# A minibinder for the strand edge and nonpolar surface of a PhnB-like protein

The site on this PhnB-like domain-containing protein from Actinomycetes poses two chemical problems at once. A strand edge offers backbone groups that need hydrogen-bond partners, while the aromatic and aliphatic side chains around it need a complementary nonpolar surface. All structures and binding effects described here are computed, not measured.

Target sequence: MTTKFNPYVVFWGNARQAMEFYQRVFGGTLTLTTYGELGRQHPDGADKIVHGVLDTDIGFTLMGADAPPEIAQTSSTNVALFVSGTDADTMHGYWKQLSDGGSVLDPLAKQDWGNEKGACKDGFGTSWLVEIVQPRS

Starting binder, 86 residues: SDFPDDEFIAEITIGDVRVRVYLTPDGDVLRVAIRNAKTPAELGWAVIQALIVKQKKFNVEDKAMLLGQLDDPTDYLLLIFFRRRQ

Co-folded model of the target and the binder:
Amino acid sequence: MTTKFNPYVVFWGNARQAMEFYQRVFGGTLTLTTYGELGRQHPDGADKIVHGVLDTDIGFTLMGADAPPEIAQTSSTNVALFVSGTDADTMHGYWKQLSDGGSVLDPLAKQDWGNEKGACKDGFGTSWLVEIVQPRS
Amino acid sequence: SDFPDDEFIAEITIGDVRVRVYLTPDGDVLRVAIRNAKTPAELGWAVIQALIVKQKKFNVEDKAMLLGQLDDPTDYLLLIFFRRRQ
């Protein structure tokens, strides 16, 4: 049995906007299915997302959906999506886009071990860690 | 059972789709086996039904959700990590 896991993020009405934002940040193929296409009801409209999949250009998959209102909206989590790489321009670009319009928990800054690392919550409430890994000589 | 050591919580059948919800022995994770979800829409609806079961049966705050594909391409494992409300 080979199992792969992908992060699944729940929204309460703005999943389309959030998933389109992540597509702009990471690139890739975005597939959105609405409640209306399924023939199911969402009280806030048939255009709400029952399932979204972003297959990013950088090799990970992000999934999400709009929960119906009877599912209580969560306020916080101690789990973050961790993105790391060696190309500083690319990683600073991710940081800028993810943190803009959100909140910064730890500014992107060089750590004692040489890598840059930062933590933020984006404007849709998803928590991110971004790391720029210094290549070894 | 999909997870012999887990507590079985609920089963939901939606057409040919079967959703079984389990709680790990430590009480911190729901493991949700989703079988025969042939379309993204069926998968999405199955996840929503699992969240409804969680909401009805537990007073918790979700920490994270992960969705994995099992060996059969129509079969999935949803993990819901949560924290008890203070």
């Amino acid at each position: 049995m080979t199992t792969k896991f992908n992060p699944y993020v729940v929204f309460w009405g703005n999943a389309r906007q959030a998933m389109e934002f992540y597509q702009r940040v990471f690139g890739g193929t975005l597939t959105l299915t609405t409640y209306g296409e399924l023939g199911r009801q969402h009280p806030d409209g048939a255009d709400k997302i029952v399932h979204g999949v972003l297959d990013t250009d950088i090799g990970f998959t992000l999934m999400g959906a709009d929960a119906p209102p009877e599912i209580a909206q969560t306020s916080s989590t101690n789990v973050a999506l961790f993105v790391s790489g060696t190309d500083a321009d690319t990683m600073h670009g991710y940081w800028k886009q993810l943190s803009d319009g959100g909140s910064v928990l730890d500014p992107l800054a060089k750590q004692d071990w040489g890598n840059e690392k930062g933590a933020c919550k984006d404007g849709f409430g998803t928590s991110w860690l971004v790391e720029i890994v210094q290549p070894r000589s | 059972s999909d997870f012999p050591d887990d507590e079985f919580i609920a089963e939901i059948t939606i057409g040919d789709v079967r959703v079984r919800v389990y709680l790990t022995p430590d009480g911190d994770v729901l493991r949700v086996a989703i079988r025969n979800a042939k379309t993204p829409a069926e998968l999405g609806w199955a996840v929503i039904q699992a969240l409804i079961v969680k909401q009805k049966k537990f007073n918790v705050e979700d920490k994270a959700m992960l969705l994995g594909q099992l060996d059969d391409p129509t079969d999935y494992l949803l993990l819901i990590f949560f924290r008890r409300r203070q």

The binder's fourth strand pairs with the target's edge, joining binder Met65, Leu67 and Gln69 to the backbone of target Tyr8, Asn6 and Lys4, respectively. The binder's helix lies across target Tyr35, Leu38, His51, Pro68 and Ile71, and its fifth strand helps cover target Phe5. Every swap is made in the binder, on the best design so far.

## The paired strand and its flanking loops

The first mutant is A64Y/L66I/Q69M. In the starting design, Ala64 rests on target Val79, Leu66 lies against target Phe5, and Gln69 pairs with target Lys4. On the matter of these swaps, predicted binding suffers greatly. No reliable bound arrangement emerges. Tyrosine may be too large for the alanine's place, but any of the three could be responsible.

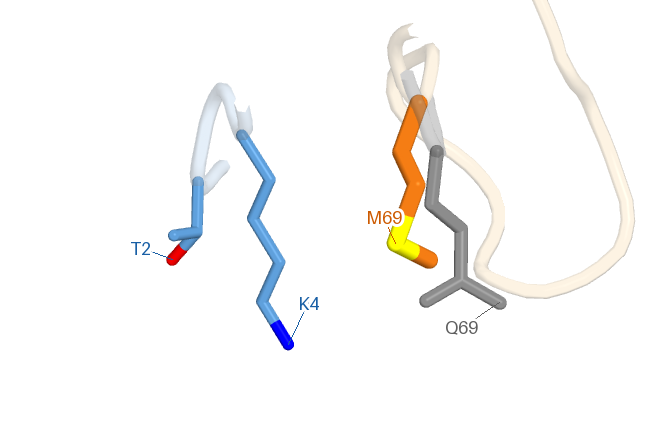
Q69M near target Thr2 and Lys4, with the old side chain in gray, the new one in orange and target residues in blue. The close-ups each come from a single predicted structure, whose polar contacts are dashed; a bond that most other predictions lack is treated as absent in the text.

E42S/Q69W/D71Y again replaces the partner of target Lys4, along with Glu42, which grazes target Leu38, and Asp71, which grazes target Met1. The short version for this mutant: likely much worse binding. Its placement is uncertain. Two large aromatic rings near the end of the strand may be hard to accommodate.

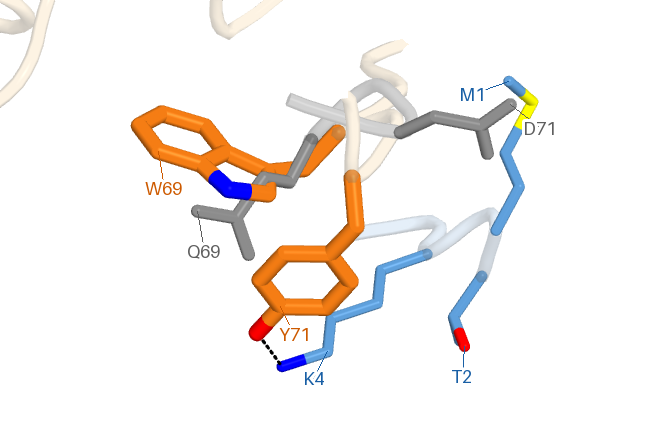
Q69W and D71Y beside target Met1, Thr2 and Lys4.

In D62N/D71F/L77W, the original Asp62 brushes target Thr74 and Ser76, Asp71 brushes target Met1, and Leu77 sits on target Phe5. In this variant, the modelled interaction with the target is weakened. There is no dependable pose to inspect, though tryptophan could crowd the binder leucines gathered around target Phe5.

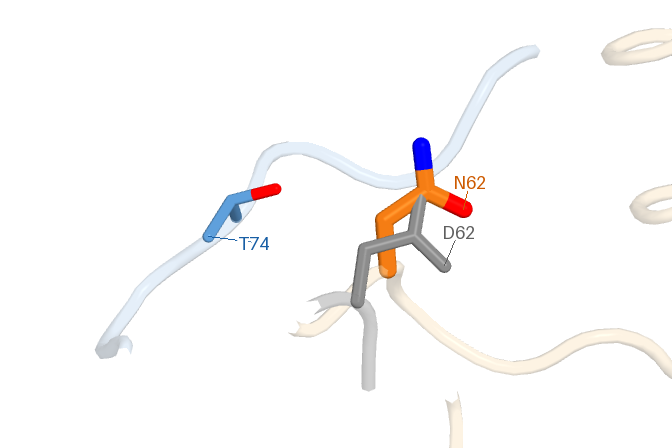
D62N beside target Thr74.

## The helix face and neighbouring loops

P40E/V47I/D71E alters Pro40, at the fringe of target Thr33 and His51, Val47, which meets target Tyr8, and Asp71, near target Met1. With these swaps, computed binding suffers badly, and the binder finds no convincing position. Isoleucine adds only one carbon, which might matter in a tight fit, and losing proline could alter the start of the helix.

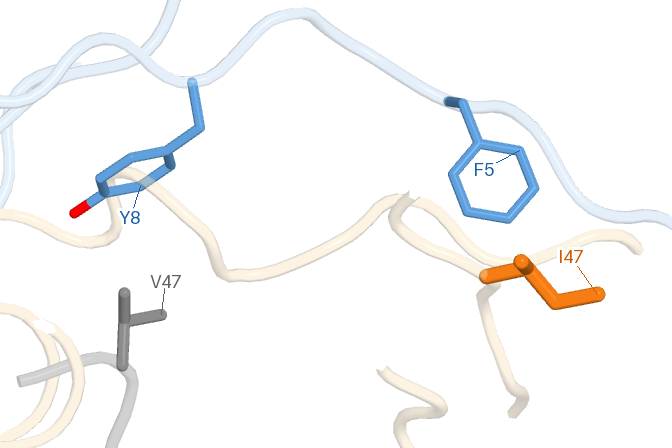
V47I with target Phe5 and Tyr8, the mutant laid onto the earlier design's pose.

P40E/I48V/D71E repeats the two peripheral swaps and shortens Ile48, which lies against target Pro68. In short, binding is likely much worse, again without a trustworthy pose. Valine may cover the proline less fully, but the shared P40E/D71E pair could equally account for both this result and the previous one.

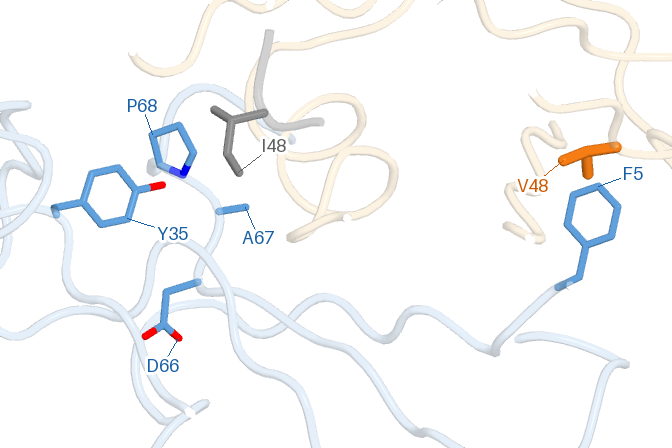
I48V with target Tyr35, Asp66, Ala67 and Pro68, the mutant laid onto the earlier design's pose.

W45Y/D62T/G68F replaces Trp45, whose ring spans target Tyr35, Leu38 and Arg40. Asp62 only skims target Thr74 and Ser76, as Gly68 does target Lys4 and Phe5. Here the predicted interaction is weakened, and the new contacts cannot be assigned. A smaller ring at 45 may cover less surface, while phenylalanine at 68 needs room that glycine does not.

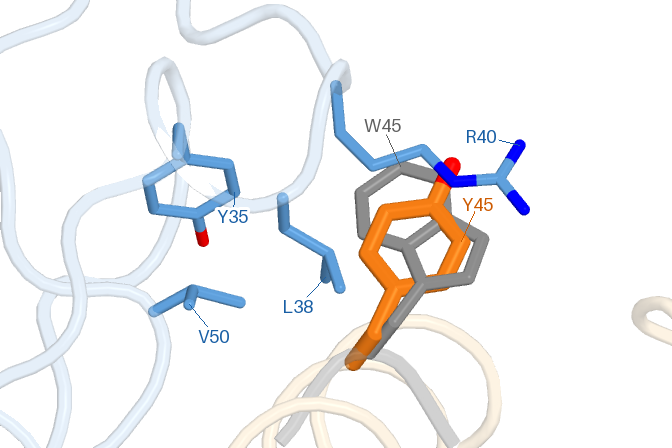
W45Y among target Tyr35, Leu38, Arg40 and Val50.

G44S/L51I/E61Q changes Gly44, just within reach of target Val50 and His51, Leu51, which contacts target Ile71, and Glu61, which hydrogen-bonds to target Ser75 and Ser76. As for this trio, expected binding suffers heavily. The complex is poorly defined. Serine might hinder the helix's close approach, and β-branched isoleucine generally suits a helix less well than leucine.

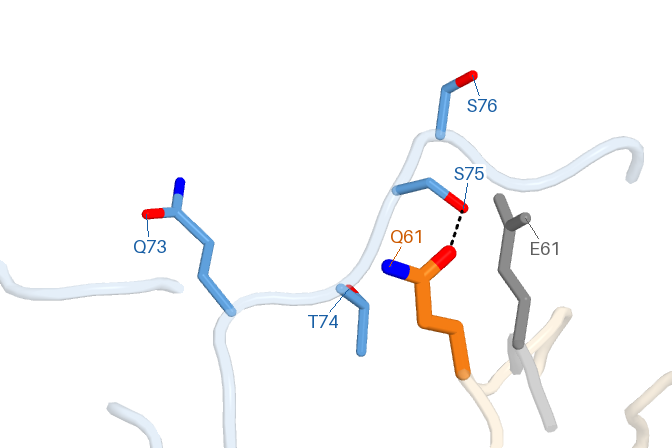
E61Q near target Gln73, Thr74, Ser75 and Ser76.

## Where strand and helix share the site

I48V/L66A/L67F trims Ile48, on target Pro68, and Leu66, on target Phe5. It also enlarges Leu67, which pairs with target Asn6 and nestles against target Tyr8 and Met63. The short version: likely far worse binding. No credible pose results. Lost nonpolar coverage and crowding at 67 are both plausible causes.

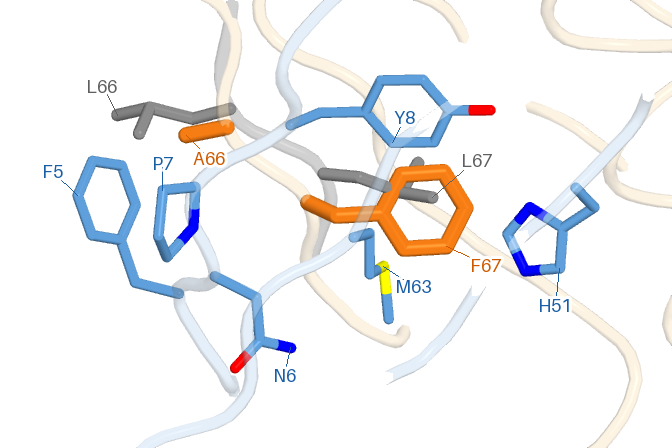
L67F and L66A with target Phe5, Asn6, Tyr8 and Met63.

L67I/R83N/R85K exchanges that same leucine for its isomer. Arg83 has no lasting target contact, and Arg85 only grazes target Ala72. In this mutant, the predicted interaction is roughly preserved. Ile67 keeps the backbone bond to target Asn6 and the packing against target Tyr8 and Met63, and binder Ala41 gains contact with target Thr33. Position 67 appears to accept either aliphatic shape, but the swaps are not carried forward.

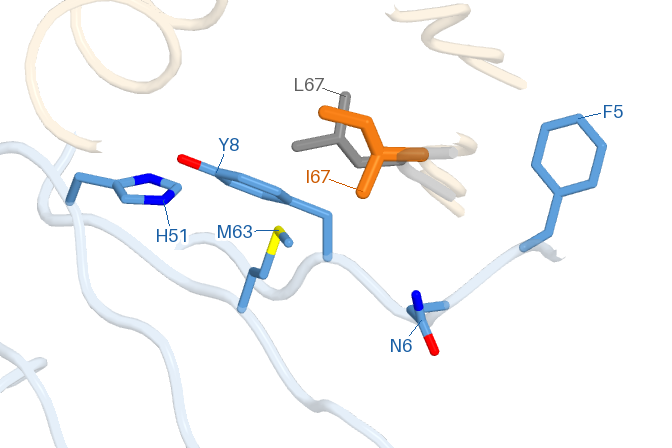
L67I with target Asn6, Tyr8, His51 and Met63.

I48E/D62S/D71E puts a charge where Ile48 meets target Pro68, and changes the aspartates bordering target Thr74, Ser76 and Met1. On the matter of this combination, modelled binding suffers. The binder cannot be placed with confidence. Burying a carboxylate against proline would be costly, although that swap is not tested alone.

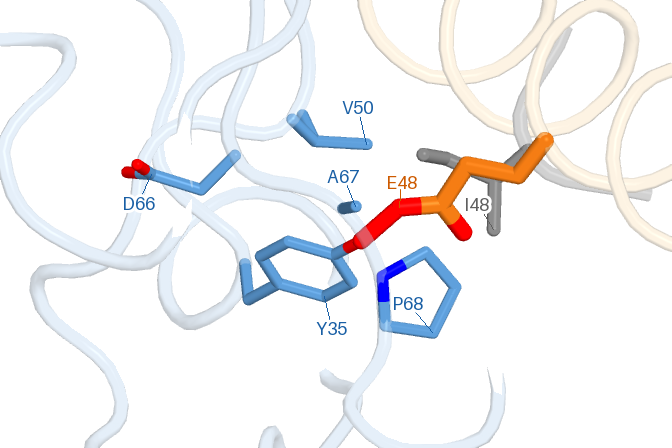
I48E near target Tyr35, Val50, Asp66 and Pro68.

K54A/A64V/Q69E changes Lys54, a helix residue with no steady target partner, Ala64, on target Val79, and Gln69, paired with target Lys4. In brief, binding is likely better, and this becomes the best design so far. Glu69 keeps the backbone pairing and adds a hydrogen bond to target Asn6. Val64 makes no steady contact, and binder Gln55 lets go of target Ile71 and Ala72. The new bond may help, as may alanine's preference for helices and valine's for strands, but their contributions cannot be separated.

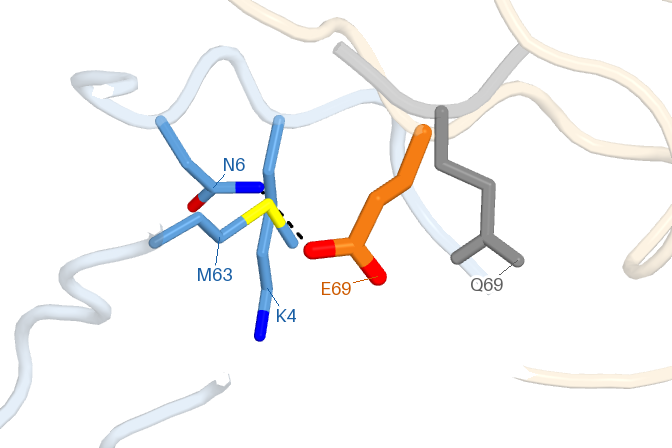
Q69E with target Lys4, Asn6 and Met63.

## The helix-to-strand loop and the scaffold behind it

N59G, made on the K54A/A64V/Q69E background, removes a loop side chain that has no regular contact with the target. In this variant, the computed interaction is weakened. Glycine makes no contact either, and binder Asp62 gains a hydrogen bond to target Ser76, so the contacts do not explain the loss. A more flexible loop may cost more to order on binding.

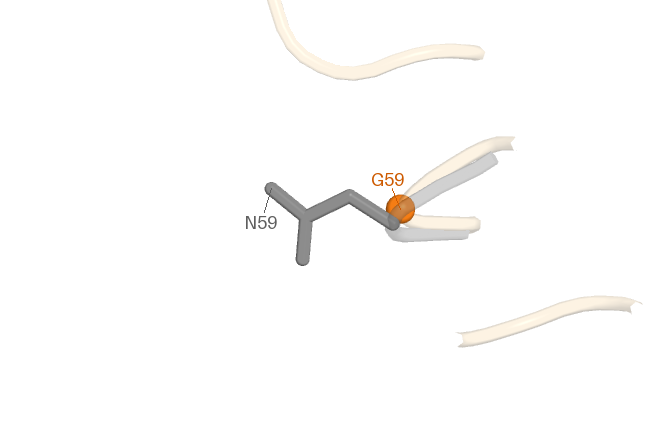
N59G, with no target residue close enough to draw.

F8L/D28N/F58Q changes residues in the first strand, a loop and the helix, none of which steadily touches the target. With these swaps, predicted binding suffers severely. The replacements also stay clear of the target, yet hydrogen bonds to target Asn6 from binder Glu69 and the Leu67 backbone disappear. Binder Ile52 and Asp62 gain contacts with target Ile71 and Ser76, respectively. Removing the phenylalanines may disturb the internal packing that positions the strand.

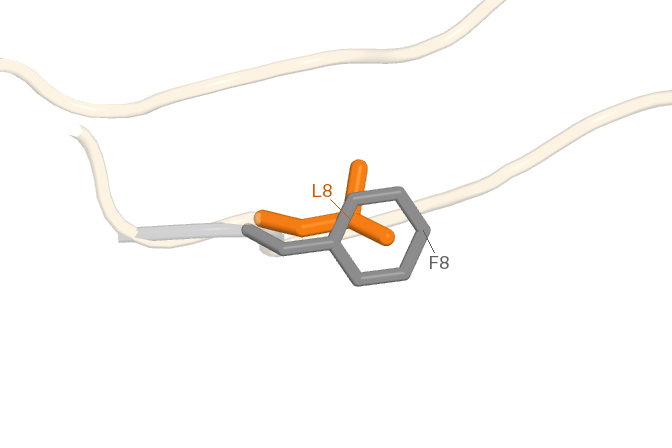
F8L, with no target residue near enough to appear.

E61P replaces Glu61, which in the best design so far no longer has a steady target partner. The short version for E61P: likely much better binding. The swap is carried forward with K54A/A64V/Q69E.

Pro61 itself only brushes target Thr74, but contacts change along the helix. Binder Pro40 settles on target His51, Ile52 meets target Ile71, and Gln55 bonds to the backbone of target Glu70. Meanwhile, binder Met65 leaves target Val10, Glu69 unpairs from target Lys4, and Leu67 loses a hydrogen bond to target Asn6 while their backbones stay paired. Proline restricts the backbone, so it probably holds the loop in a shape that seats the binder better.

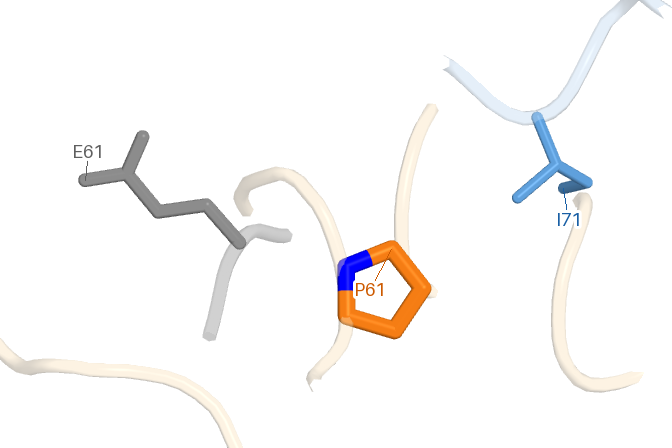
E61P with target Ile71.

T13E adds a charge to the first strand, where Thr13 makes no sustained target contact. In this mutant, the expected interaction is essentially preserved. Glu13 also stays out of the interface, which probably explains the tolerance. The swap is not kept.

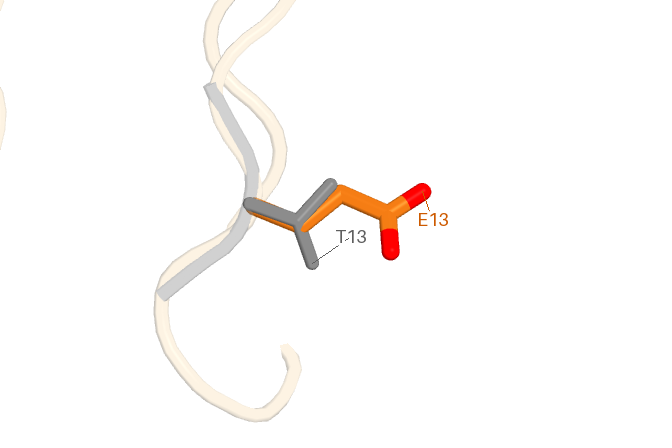
T13E, with no target residue within drawing range.

## The central contacts and their surroundings

W45Q/L67Y/F81V alters three nonpolar contacts: Trp45 on target Tyr35, Leu38 and Arg40, Leu67 on target Tyr8 and Met63, and Phe81, now on target Val79. As for this set, predicted binding suffers greatly, with no reliable complex. Less coverage at 45 and 81 and a bulky, more polar ring at 67 could each contribute.

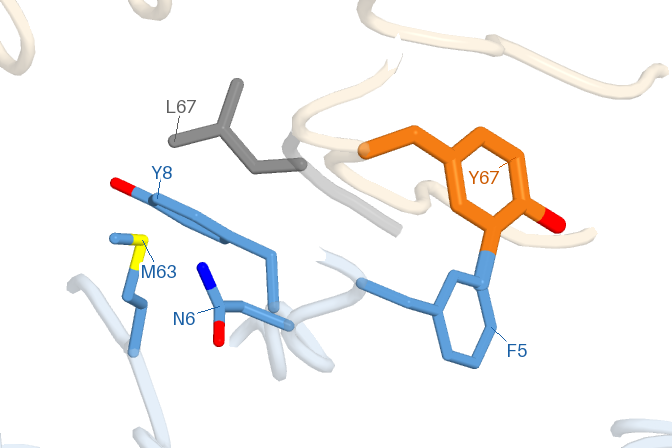
L67Y with target Phe5, Asn6, Tyr8 and Met63.

D62S/F82N/R83S acts on two loops. Asp62 now lies against target Thr77 and Val79 and hydrogen-bonds to target Thr77 and the backbone of target Asn78. Arg83 also bonds to target Asn78, while Phe82 has no steady partner. In short, there is likely no real change in binding, and the swaps are set aside. Ser62 retains the bond to target Thr77, the Asn82 backbone bonds to target Asn78, and Ser83 only skims that loop. Binder Leu51 gains target Val10, while Gln55 loses target Glu70. The rearranged contacts may offset those lost.

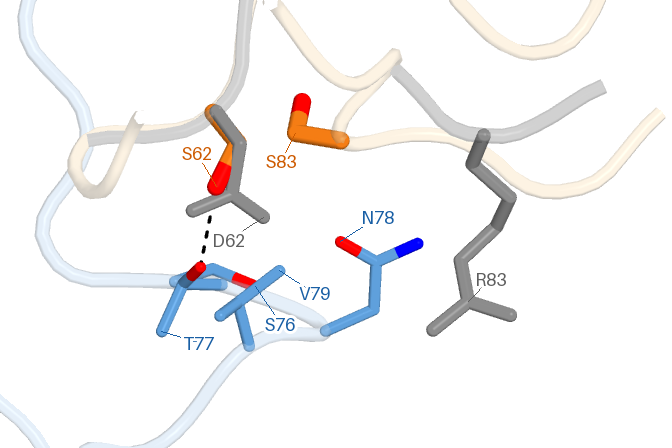
D62S and R83S along target Ser76, Thr77, Asn78 and Val79.

K63F/E69Q/F81G replaces Lys63, which now lies against target Val9, Phe11, Gly125 and Thr126. Its backbone pairs with target Val10, and its side chain bonds to the backbone of target Val10 and Phe124. Glu69 grazes target Thr3 and Lys4, and Phe81 covers target Val79. In this variant, the modelled interaction is greatly weakened.

Phe63 touches target Val10 and Asn78 but makes none of lysine's hydrogen bonds. Gly81 loses contact, and Gln69 remains marginal. Binder Pro40 and Gln55 lose helix contacts, although Leu66 gains target Pro7. A ring cannot replace an ammonium group among backbone carbonyls, which is a plausible cause, but removing Phe81 may matter too.

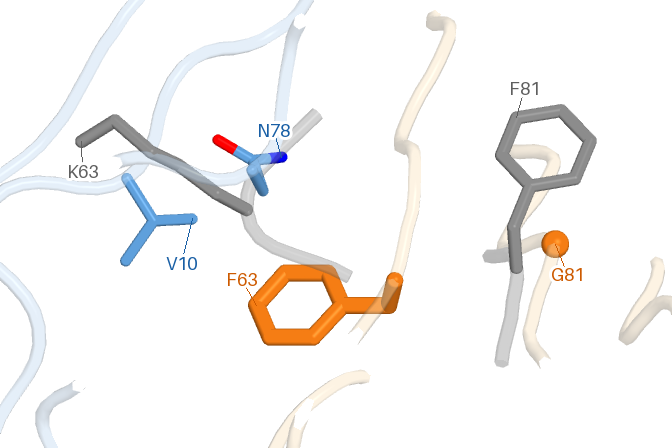
K63F and F81G with target Val10 and Asn78, the old binder laid onto the new pose.

F8L, this time alone, changes a first-strand phenylalanine with no steady target contact. On the matter of F8L, predicted binding is largely unaffected, and the swap is not kept. Leu8 stays out of the interface, while binder Glu69 regains its pairing with target Lys4 and Leu66 loses target Phe5. This points to D28N or F58Q in the earlier triple mutant, though the background now includes Pro61.

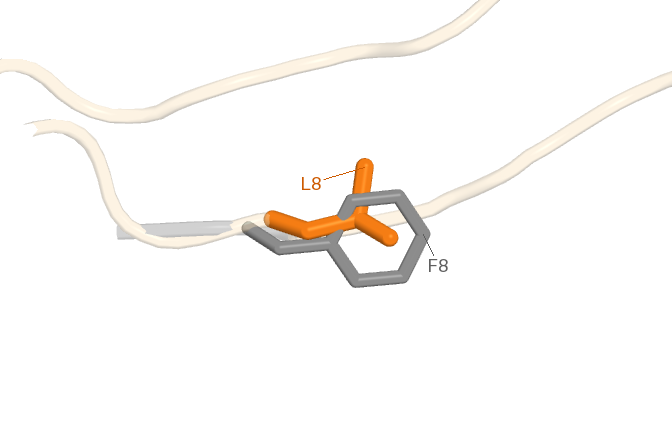
F8L on its own, with no target residue close enough to show.

## The whole interface

The best design overall is K54A/E61P/A64V/Q69E, which is predicted to bind far better than the start and has a confidently modelled interface.

Final binder: SDFPDDEFIAEITIGDVRVRVYLTPDGDVLRVAIRNAKTPAELGWAVIQALIVAQKKFNVPDKVMLLGELDDPTDYLLLIFFRRRQ

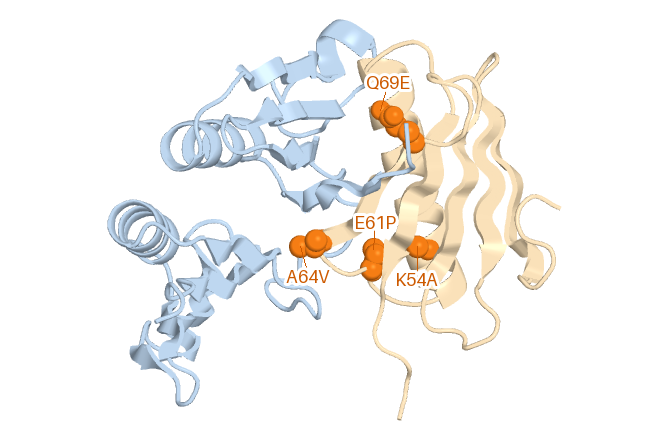
The final complex, with the target in pale blue, the binder in pale orange and the side chains that differ from the start as orange spheres.

The predictions favor a binder strand paired through positions 63, 65 and 67 with target Val10, Tyr8 and Asn6. Lysine suits 63, where it offers both a nonpolar stem and a donor for backbone carbonyls. Leucine or isoleucine fits 67, against target Tyr8 and Met63. Binder leucines 66, 77 and 79 cover target Phe5, and Val64 and Phe81 cover target Val79.

On the helix, the favored design keeps a broad aromatic at 45 for target Tyr35, Leu38 and Arg40, and aliphatic side chains at 47, 48, 51 and 52 for target Tyr8, Pro68 and Ile71. In the following loop, proline at 61 is the only swap shown to improve predicted binding by itself, and either aspartate or serine at 62 can bond to target Thr77.

The predictions argue against glycine at 59. With less certainty, because these swaps come in groups, they also disfavor aromatic rings at 63 or 67, smaller side chains at 45 or 81, a shorter or charged residue at 48, and changes to supporting residues such as binder Phe58.